Engineer: The target is X-prolyl aminopeptidase 2, with this sequence: MAQAHWGCCPWLVLLCALGAWGHPKSVDLTAEDVRNCLISPPYLPVTVVNTTAQLTALRQQMHIQNLFAYIIPETDAHMSEYIGTRDKRRAWMTGFTGSAGTAVVTMGKAGLWTDSRYWTQAERQMDCNWELHKEVDTASIVVWLLTEVPAGKRVGFDPFLFSIGMFFPFLHLSTATRVTQPLW

The starting minibinder is: EFILVFPFEGLSVEIIIDPAEGTVRARIRYKGQERVLIFKRDSGDDEAFAERVLREIKRTMREMRREQ

Analyst: All structures and outcomes here come from computed models, not measurements.

Engineer: The first round is L11->H + I17->A + R41->K. Binder L11 rests on target F160, while I17 and R41 meet target L171, and R41 hydrogen-bonds to target T175. Would I regret ordering this?

Analyst: Probably; predicted binding gets worse, so the starting design remains the parent sequence. The variant has no reliable placement, but giving up hydrophobic side chains at 11 and 17 may cost it.

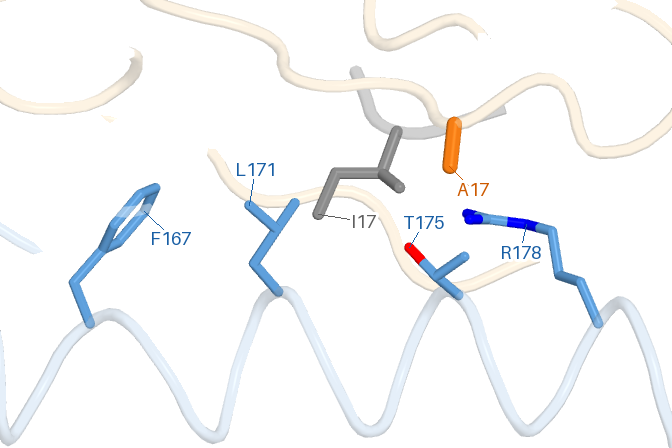
Binder I17->A near target L171 and T175, with the old side chain gray, the new one orange and target residues blue. Here and below, any dashes link polar atoms that lie close in one sampled model; the discussion ignores those that don't recur across predictions.

Engineer: Binder L4, F49 and V53 touch target V155, L171 and F167, respectively. In what direction, if any, would L4->F + F49->W + V53->L move modelled binding?

Analyst: Downward, in the prediction. The new contacts are uncertain, though each substitution adds bulk and could crowd the interface.

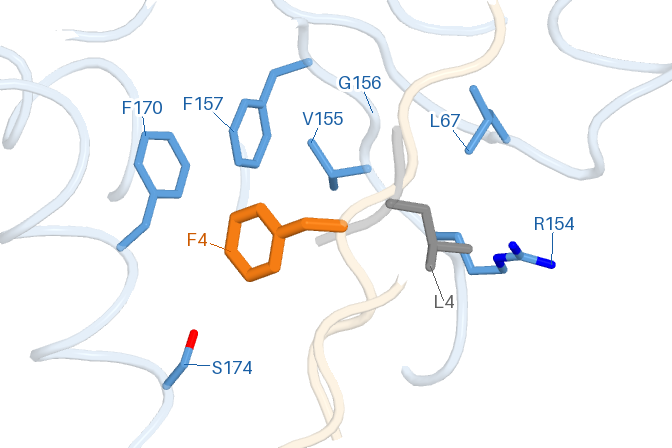
Binder L4->F among target V155, F157 and F170.

Engineer: Say we engineer in L4->S + A20->S + F49->V. Binder L4 and F49 lie against target V155 and L171, and loop residue A20 grazes target R178. Gain, loss, or no real change?

Analyst: A predicted loss, with no dependable pose. Serine at 4 and valine at 49 would plausibly cover less of the target's hydrophobic surface.

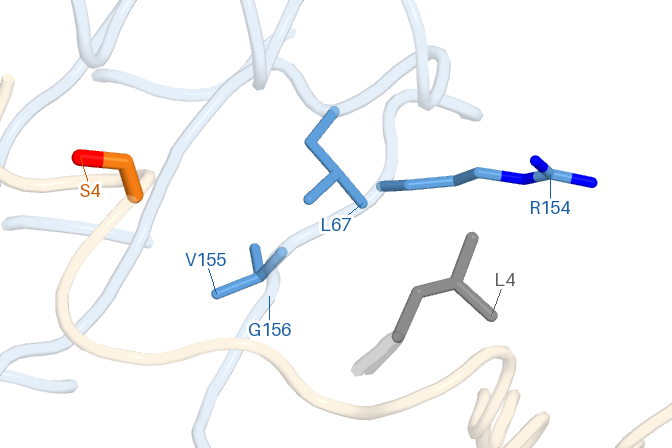
Binder L4->S, overlaid on the parent's pose, near target R154 and V155.

Engineer: Binder F6 brushes target Y70 and F157, I15 sits on target F157, and V53 on target F167. With F6->H + I15->L + V53->L, is the binder expected to hold on any differently?

Analyst: Yes, its modelled hold weakens, and its position is unclear. Both leucines preserve hydrophobicity, so side-chain shape or the more polar histidine may be responsible.

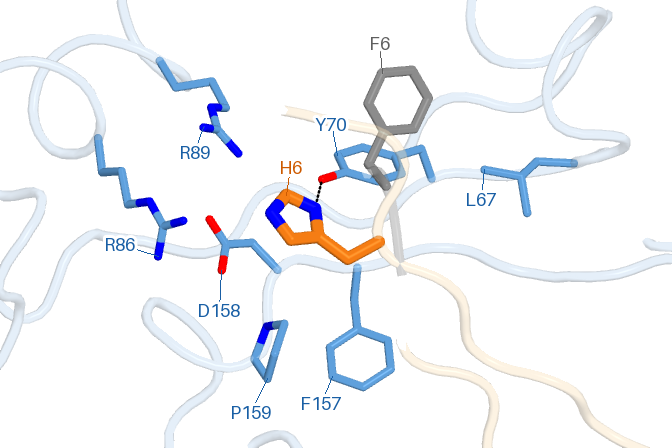
Binder F6->H near target Y70, F157 and P159.

Engineer: Is F6->E + A20->S + D46->K predicted to bind more tightly, and so worth synthesizing? The old contacts are all light: F6 with target Y70 and F157, A20 with target R178, and helix residue D46 with target F168, L171 and H172.

Analyst: No, it is expected to bind worse. The charge changes could matter, but without a trustworthy pose the contacts offer no explanation.

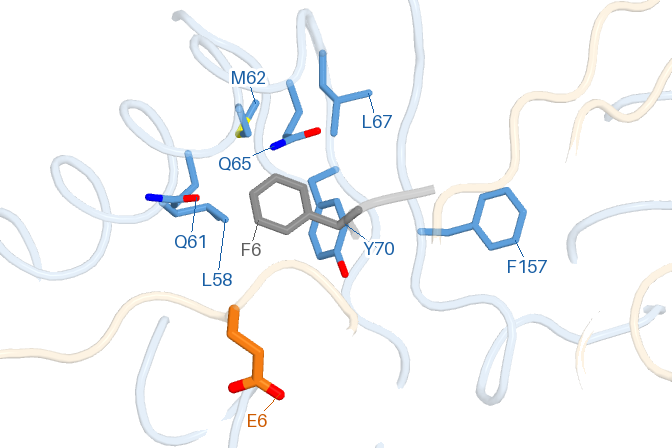
Binder F6->E, overlaid on the parent's pose, near target Y70 and F157.

Engineer: Binder L11 contacts target F160, A20 skims target R178, and E51 leans on target I164. Is L11->F + A20->E + E51->D predicted to bind more strongly?

Analyst: No, it is predicted to bind more weakly, and no clear arrangement emerges. The shorter aspartate might not reach target I164, or phenylalanine might fit poorly at 11.

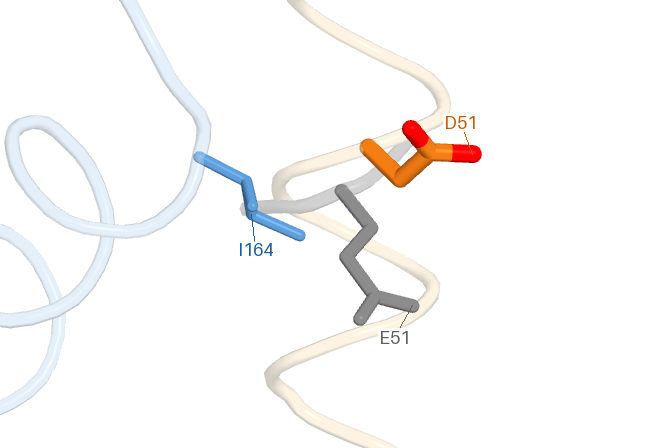
Binder E51->D beside target I164.

Engineer: Would I regret ordering E1->L + F6->N + A20->K? Binder E1 only just reaches target W184, as F6 does target Y70 and F157, and A20 target R178.

Analyst: Not really; predicted binding is about the same, and the parent sequence stays. L1 settles on target W184 and N6 on target Y70 and D158. K20 has no steady partner and binder I15 leaves target F157, so gains and losses may cancel.

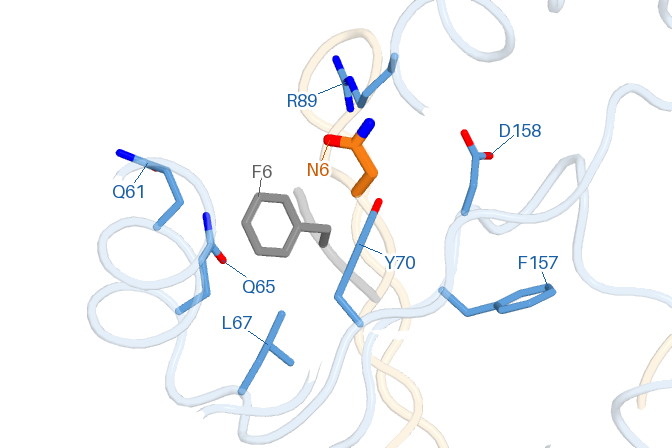
Binder F6->N near target Y70, F157 and D158.

Engineer: Binder V5 grazes target G156 and F157. In the helix, L54 nestles among target F162, I164 and F167, and K58 hydrogen-bonds to the target backbone at F162. Which way would V5->A + L54->M + K58->Y move predicted binding?

Analyst: It stays about level in the model, so nothing is carried forward. A5 makes backbone hydrogen bonds with target V155 and F157, and binder I17 gains target F167 and F170. M54 keeps leucine's partners and Y58 bonds to the target backbone at P159 and F162, so both seem to fill the old roles.

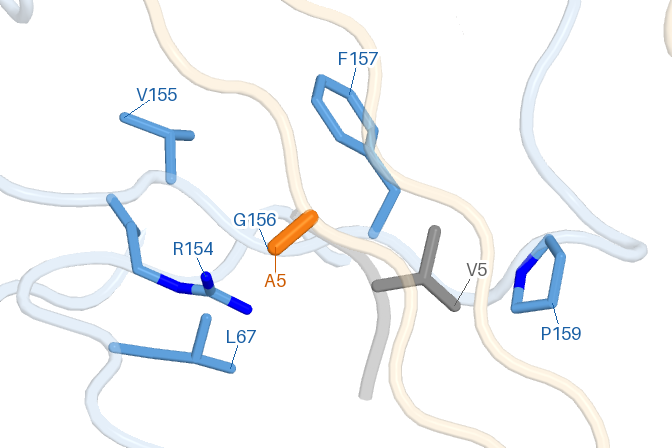
Binder V5->A alongside target V155, G156 and F157.

Engineer: Say we build I3->F + A50->I + R65->W. Binder I3 brushes target V155, A50 sits against target F167 and F168, and R65 against target F160. Gain, loss, or neither?

Analyst: A computed loss, with the docking unresolved. Alanine may suit position 50 because the target's aromatic rings leave little room, though all these substitutions add bulk.

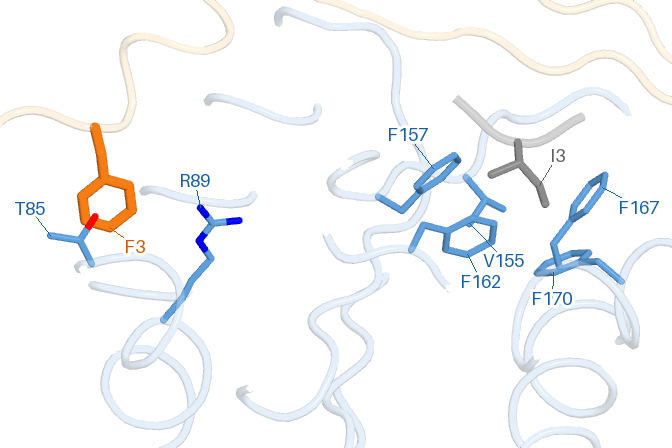
Binder I3->F, overlaid on the parent's pose, near target V155, F157 and F170.

Engineer: Binder F6 lightly meets target Y70 and F157, I15 rests on target F157, and P19 on target R178. Does F6->S + I15->F + P19->W change the modelled hold?

Analyst: Yes, it is predicted to loosen. No contacts can be assigned confidently, but removing proline could make its loop floppier, and a ring at 15 may not fit.

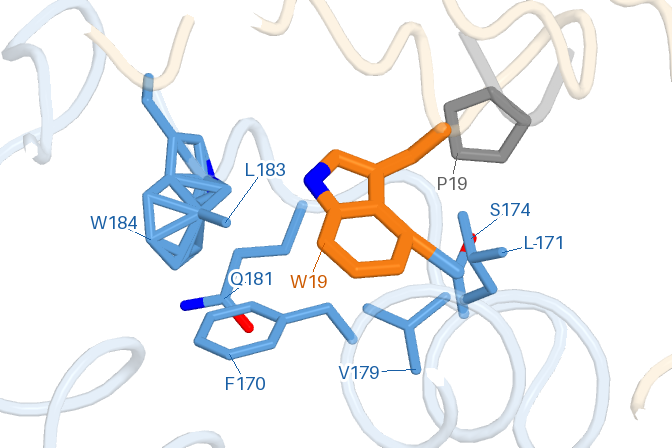
Binder P19->W near target F170, L171 and W184.

Engineer: Binder F2 skims target V155, V5 skims target G156 and F157, and A50 lies on target F167 and F168. Is F2->N + V5->I + A50->L worth making?

Analyst: No, the prediction is weaker binding. The pose is doubtful, but the result again fits limited space at 50.

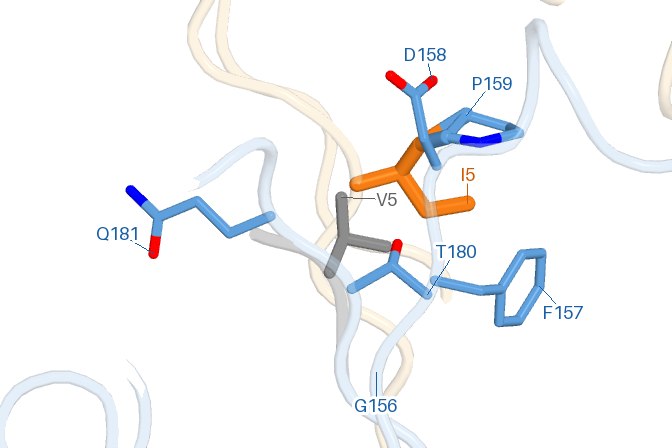
Binder V5->I near target G156, F157 and P159.

Engineer: Is F2->M + V5->A + R41->I predicted to bind more strongly? Binder F2 and V5 have those faint contacts with the target strand, while R41 touches target L171 and hydrogen-bonds to target T175.

Analyst: No, its computed binding appears comparable, so the parent sequence stands. M2 reaches target L146 and F170 and makes a backbone bond with target W184, while A5 pairs with the target backbone at V155 and F157. Binder I17 gains target F170, and D46 bonds to target H172. I41 loses arginine's hydrogen bond and most of its contact, perhaps offsetting those gains.

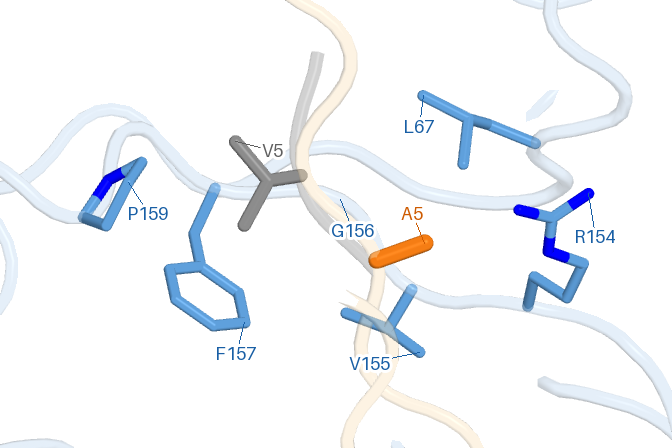
Binder V5->A beside target R154, V155 and F157.

Engineer: Binder I3 grazes target V155, F6 grazes target Y70 and F157, and A50 abuts target F167 and F168. Would I regret I3->V + F6->N + A50->L?

Analyst: Probably; modelled binding drops, with no settled pose. F6->N is tolerated in an earlier combination, so suspicion falls on position 3 or, once more, bulk at 50.

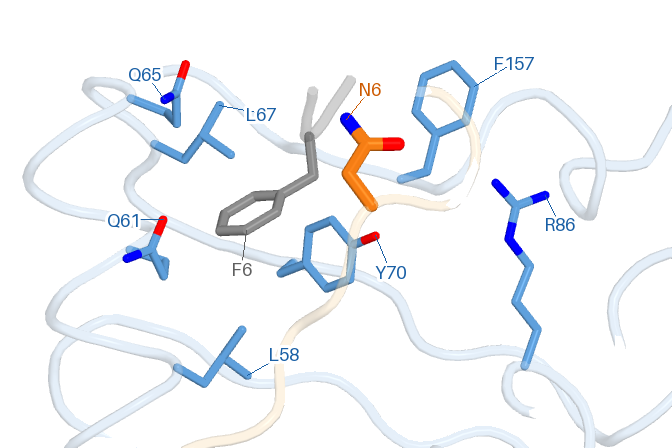
Binder F6->N, overlaid on the parent's pose, near target L67, Y70 and F157.

Engineer: Where would I3->T + F8->Q + R65->K move computed binding? Binder I3 has slight contact with target V155, and F8 with target Y70, R86 and R89. R65 lies on target F160.

Analyst: Downward, by prediction. The geometry is uncertain, but more polar side chains on the first strand may suit this largely hydrophobic site less well.

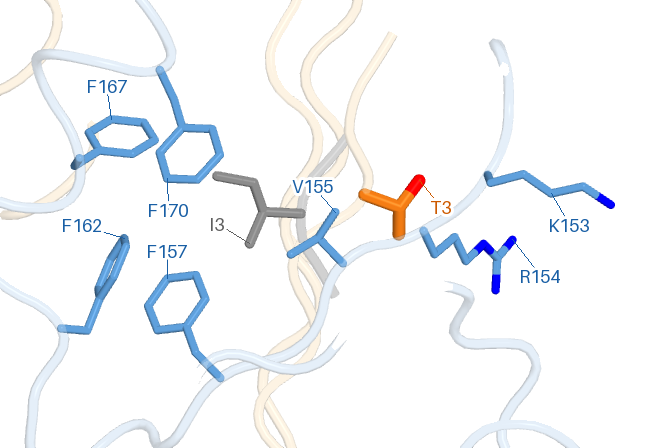
Binder I3->T near target K153, R154 and V155.

Engineer: Say we introduce E1->N + F2->V + P19->Q. Binder E1 and F2 brush target W184 and V155, respectively, and P19 rests on target R178. Gain, loss, or no change?

Analyst: A predicted loss, without a convincing placement. As with P19->W, the loop may miss proline's rigidity, though neither round isolates that.

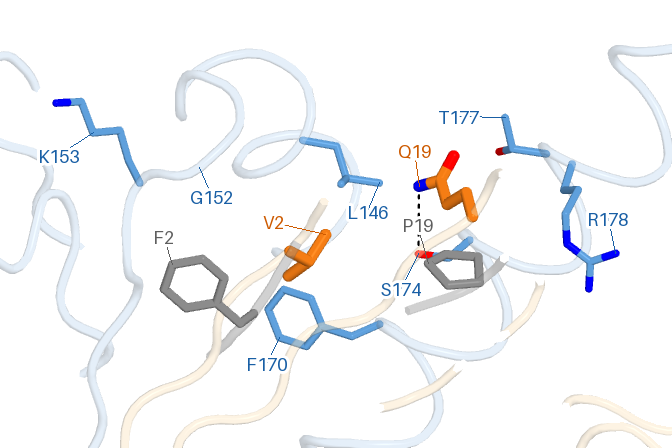
Binder P19->Q and F2->V with target L146, F170 and R178.

Engineer: On the binder helix, E47 touches target F168, F49 target L171, and L54 target F162, I164 and F167. Is E47->Y + F49->L + L54->V expected to hold on any differently?

Analyst: Yes, it is predicted to hold far better, and it becomes the parent sequence. Y47 spans target I164 and F168, L49 keeps target L171, and V54 adds target S163 to leucine's partners.

The pose shifts, bringing binder F6 and I15 onto target F162, and F8 onto target P159. Binder P7, I15 and M61 give up their packing against target Q65, F157 and P159, respectively. Tyrosine probably suits the hydrophobic patch better than glutamate, and smaller residues at 49 and 54 may let the helix settle, but the credit can't be divided.

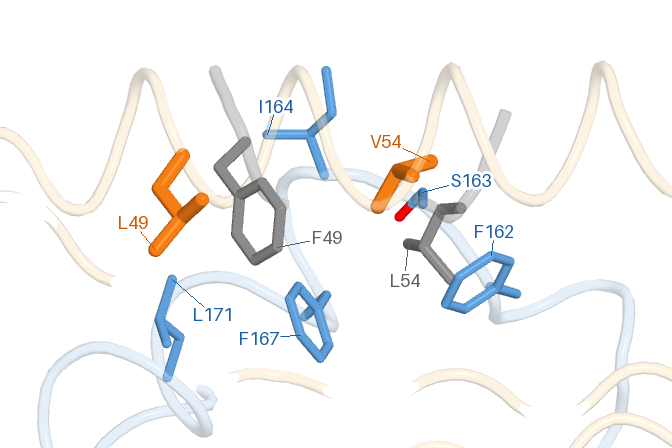
Binder L54->V and F49->L against target F162, I164, F167 and L171.

Engineer: In this parent, E1 grazes target R178, F2 rests on target V155 and F170, and P7 skims target F157 and P159. Is E1->M + F2->M + P7->R predicted to bind more strongly?

Analyst: Yes, its modelled binding is stronger, and it is the new parent sequence. R7 hydrogen-bonds to target Q65, M2 lies against target L146 and F170, and M1 only brushes target A151 and G152. Arginine's reach and methionine's flexibility may both help, although F2->M also appears in a round with no net gain.

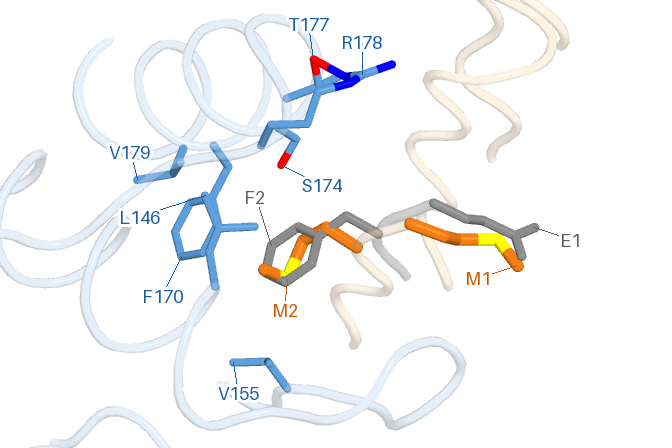
Binder F2->M and E1->M near target L146, V155 and F170.

Engineer: Binder L4 now contacts target V155, F167 and F170. V5 touches target R154 and pairs with the target backbone at V155 and F157. K58 lies on target F162 and bonds to its backbone. Is L4->V + V5->W + K58->V worth synthesizing?

Analyst: No, predicted binding is far worse, so the parent sequence is kept. W5 retains valine's contacts and adds target Q65 and L67. V4 meets target F157 and F170 but loses V155 and F167, and V58 touches target F162 without the hydrogen bond. Binder F8 gains target F160, while V54 loses target I164. Shortening 4 and 58 is a plausible cause, though tryptophan's bulk may contribute.

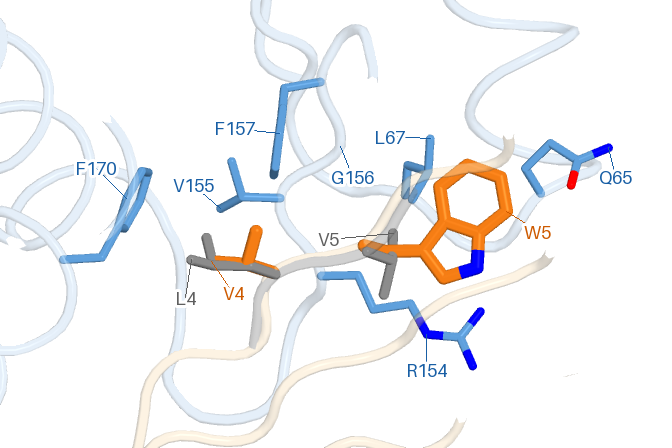
Binder V5->W and L4->V with target Q65, L67, R154, F157 and F170.

Engineer: Which design comes out best?

Analyst: The one carrying E1->M + F2->M + P7->R + E47->Y + F49->L + L54->V, which has a confidently modelled interface and is predicted to bind far better than the start: MMILVFRFEGLSVEIIIDPAEGTVRARIRYKGQERVLIFKRDSGDDYALAERVVREIKRTMREMRREQ

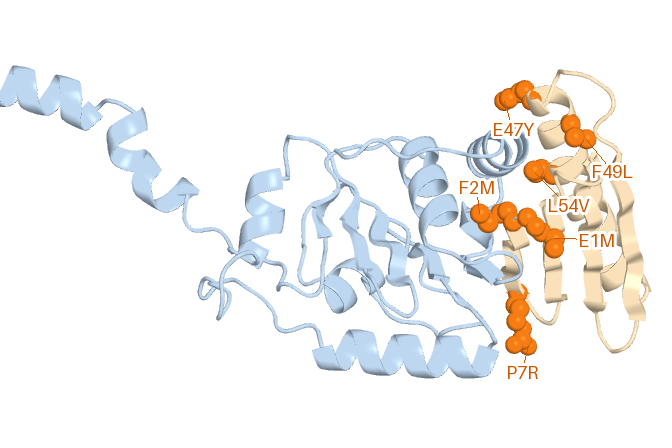
The final complex, with the target pale blue, the binder pale orange and side chains that differ from the start as orange spheres.

Engineer: What does this target want from a binder?

Analyst: The predictions favor a strand that pairs with the target backbone at V155 and F157 through binder I3 and V5. Around it, hydrophobic M2, L4, F6, I15 and I17 cover a patch that includes target F162, F167 and F170. On the binder helix, they favor an aromatic at 47, a small alanine at 50 and modest aliphatic side chains at 49, 53 and 54, facing target I164, F167, F168 and L171. Polar links complete the interface: binder E14 forms a salt bridge with target R154, while R7, R41, D46 and K58 hydrogen-bond to target Q65, T175, H172 and the F162 backbone, respectively.

The predictions disfavor enlarging binder A50 or V53, and replacing I3, L4, L11, I15, P19 or R65. Every substitution comes as part of a combination, so these single-position preferences remain inferences.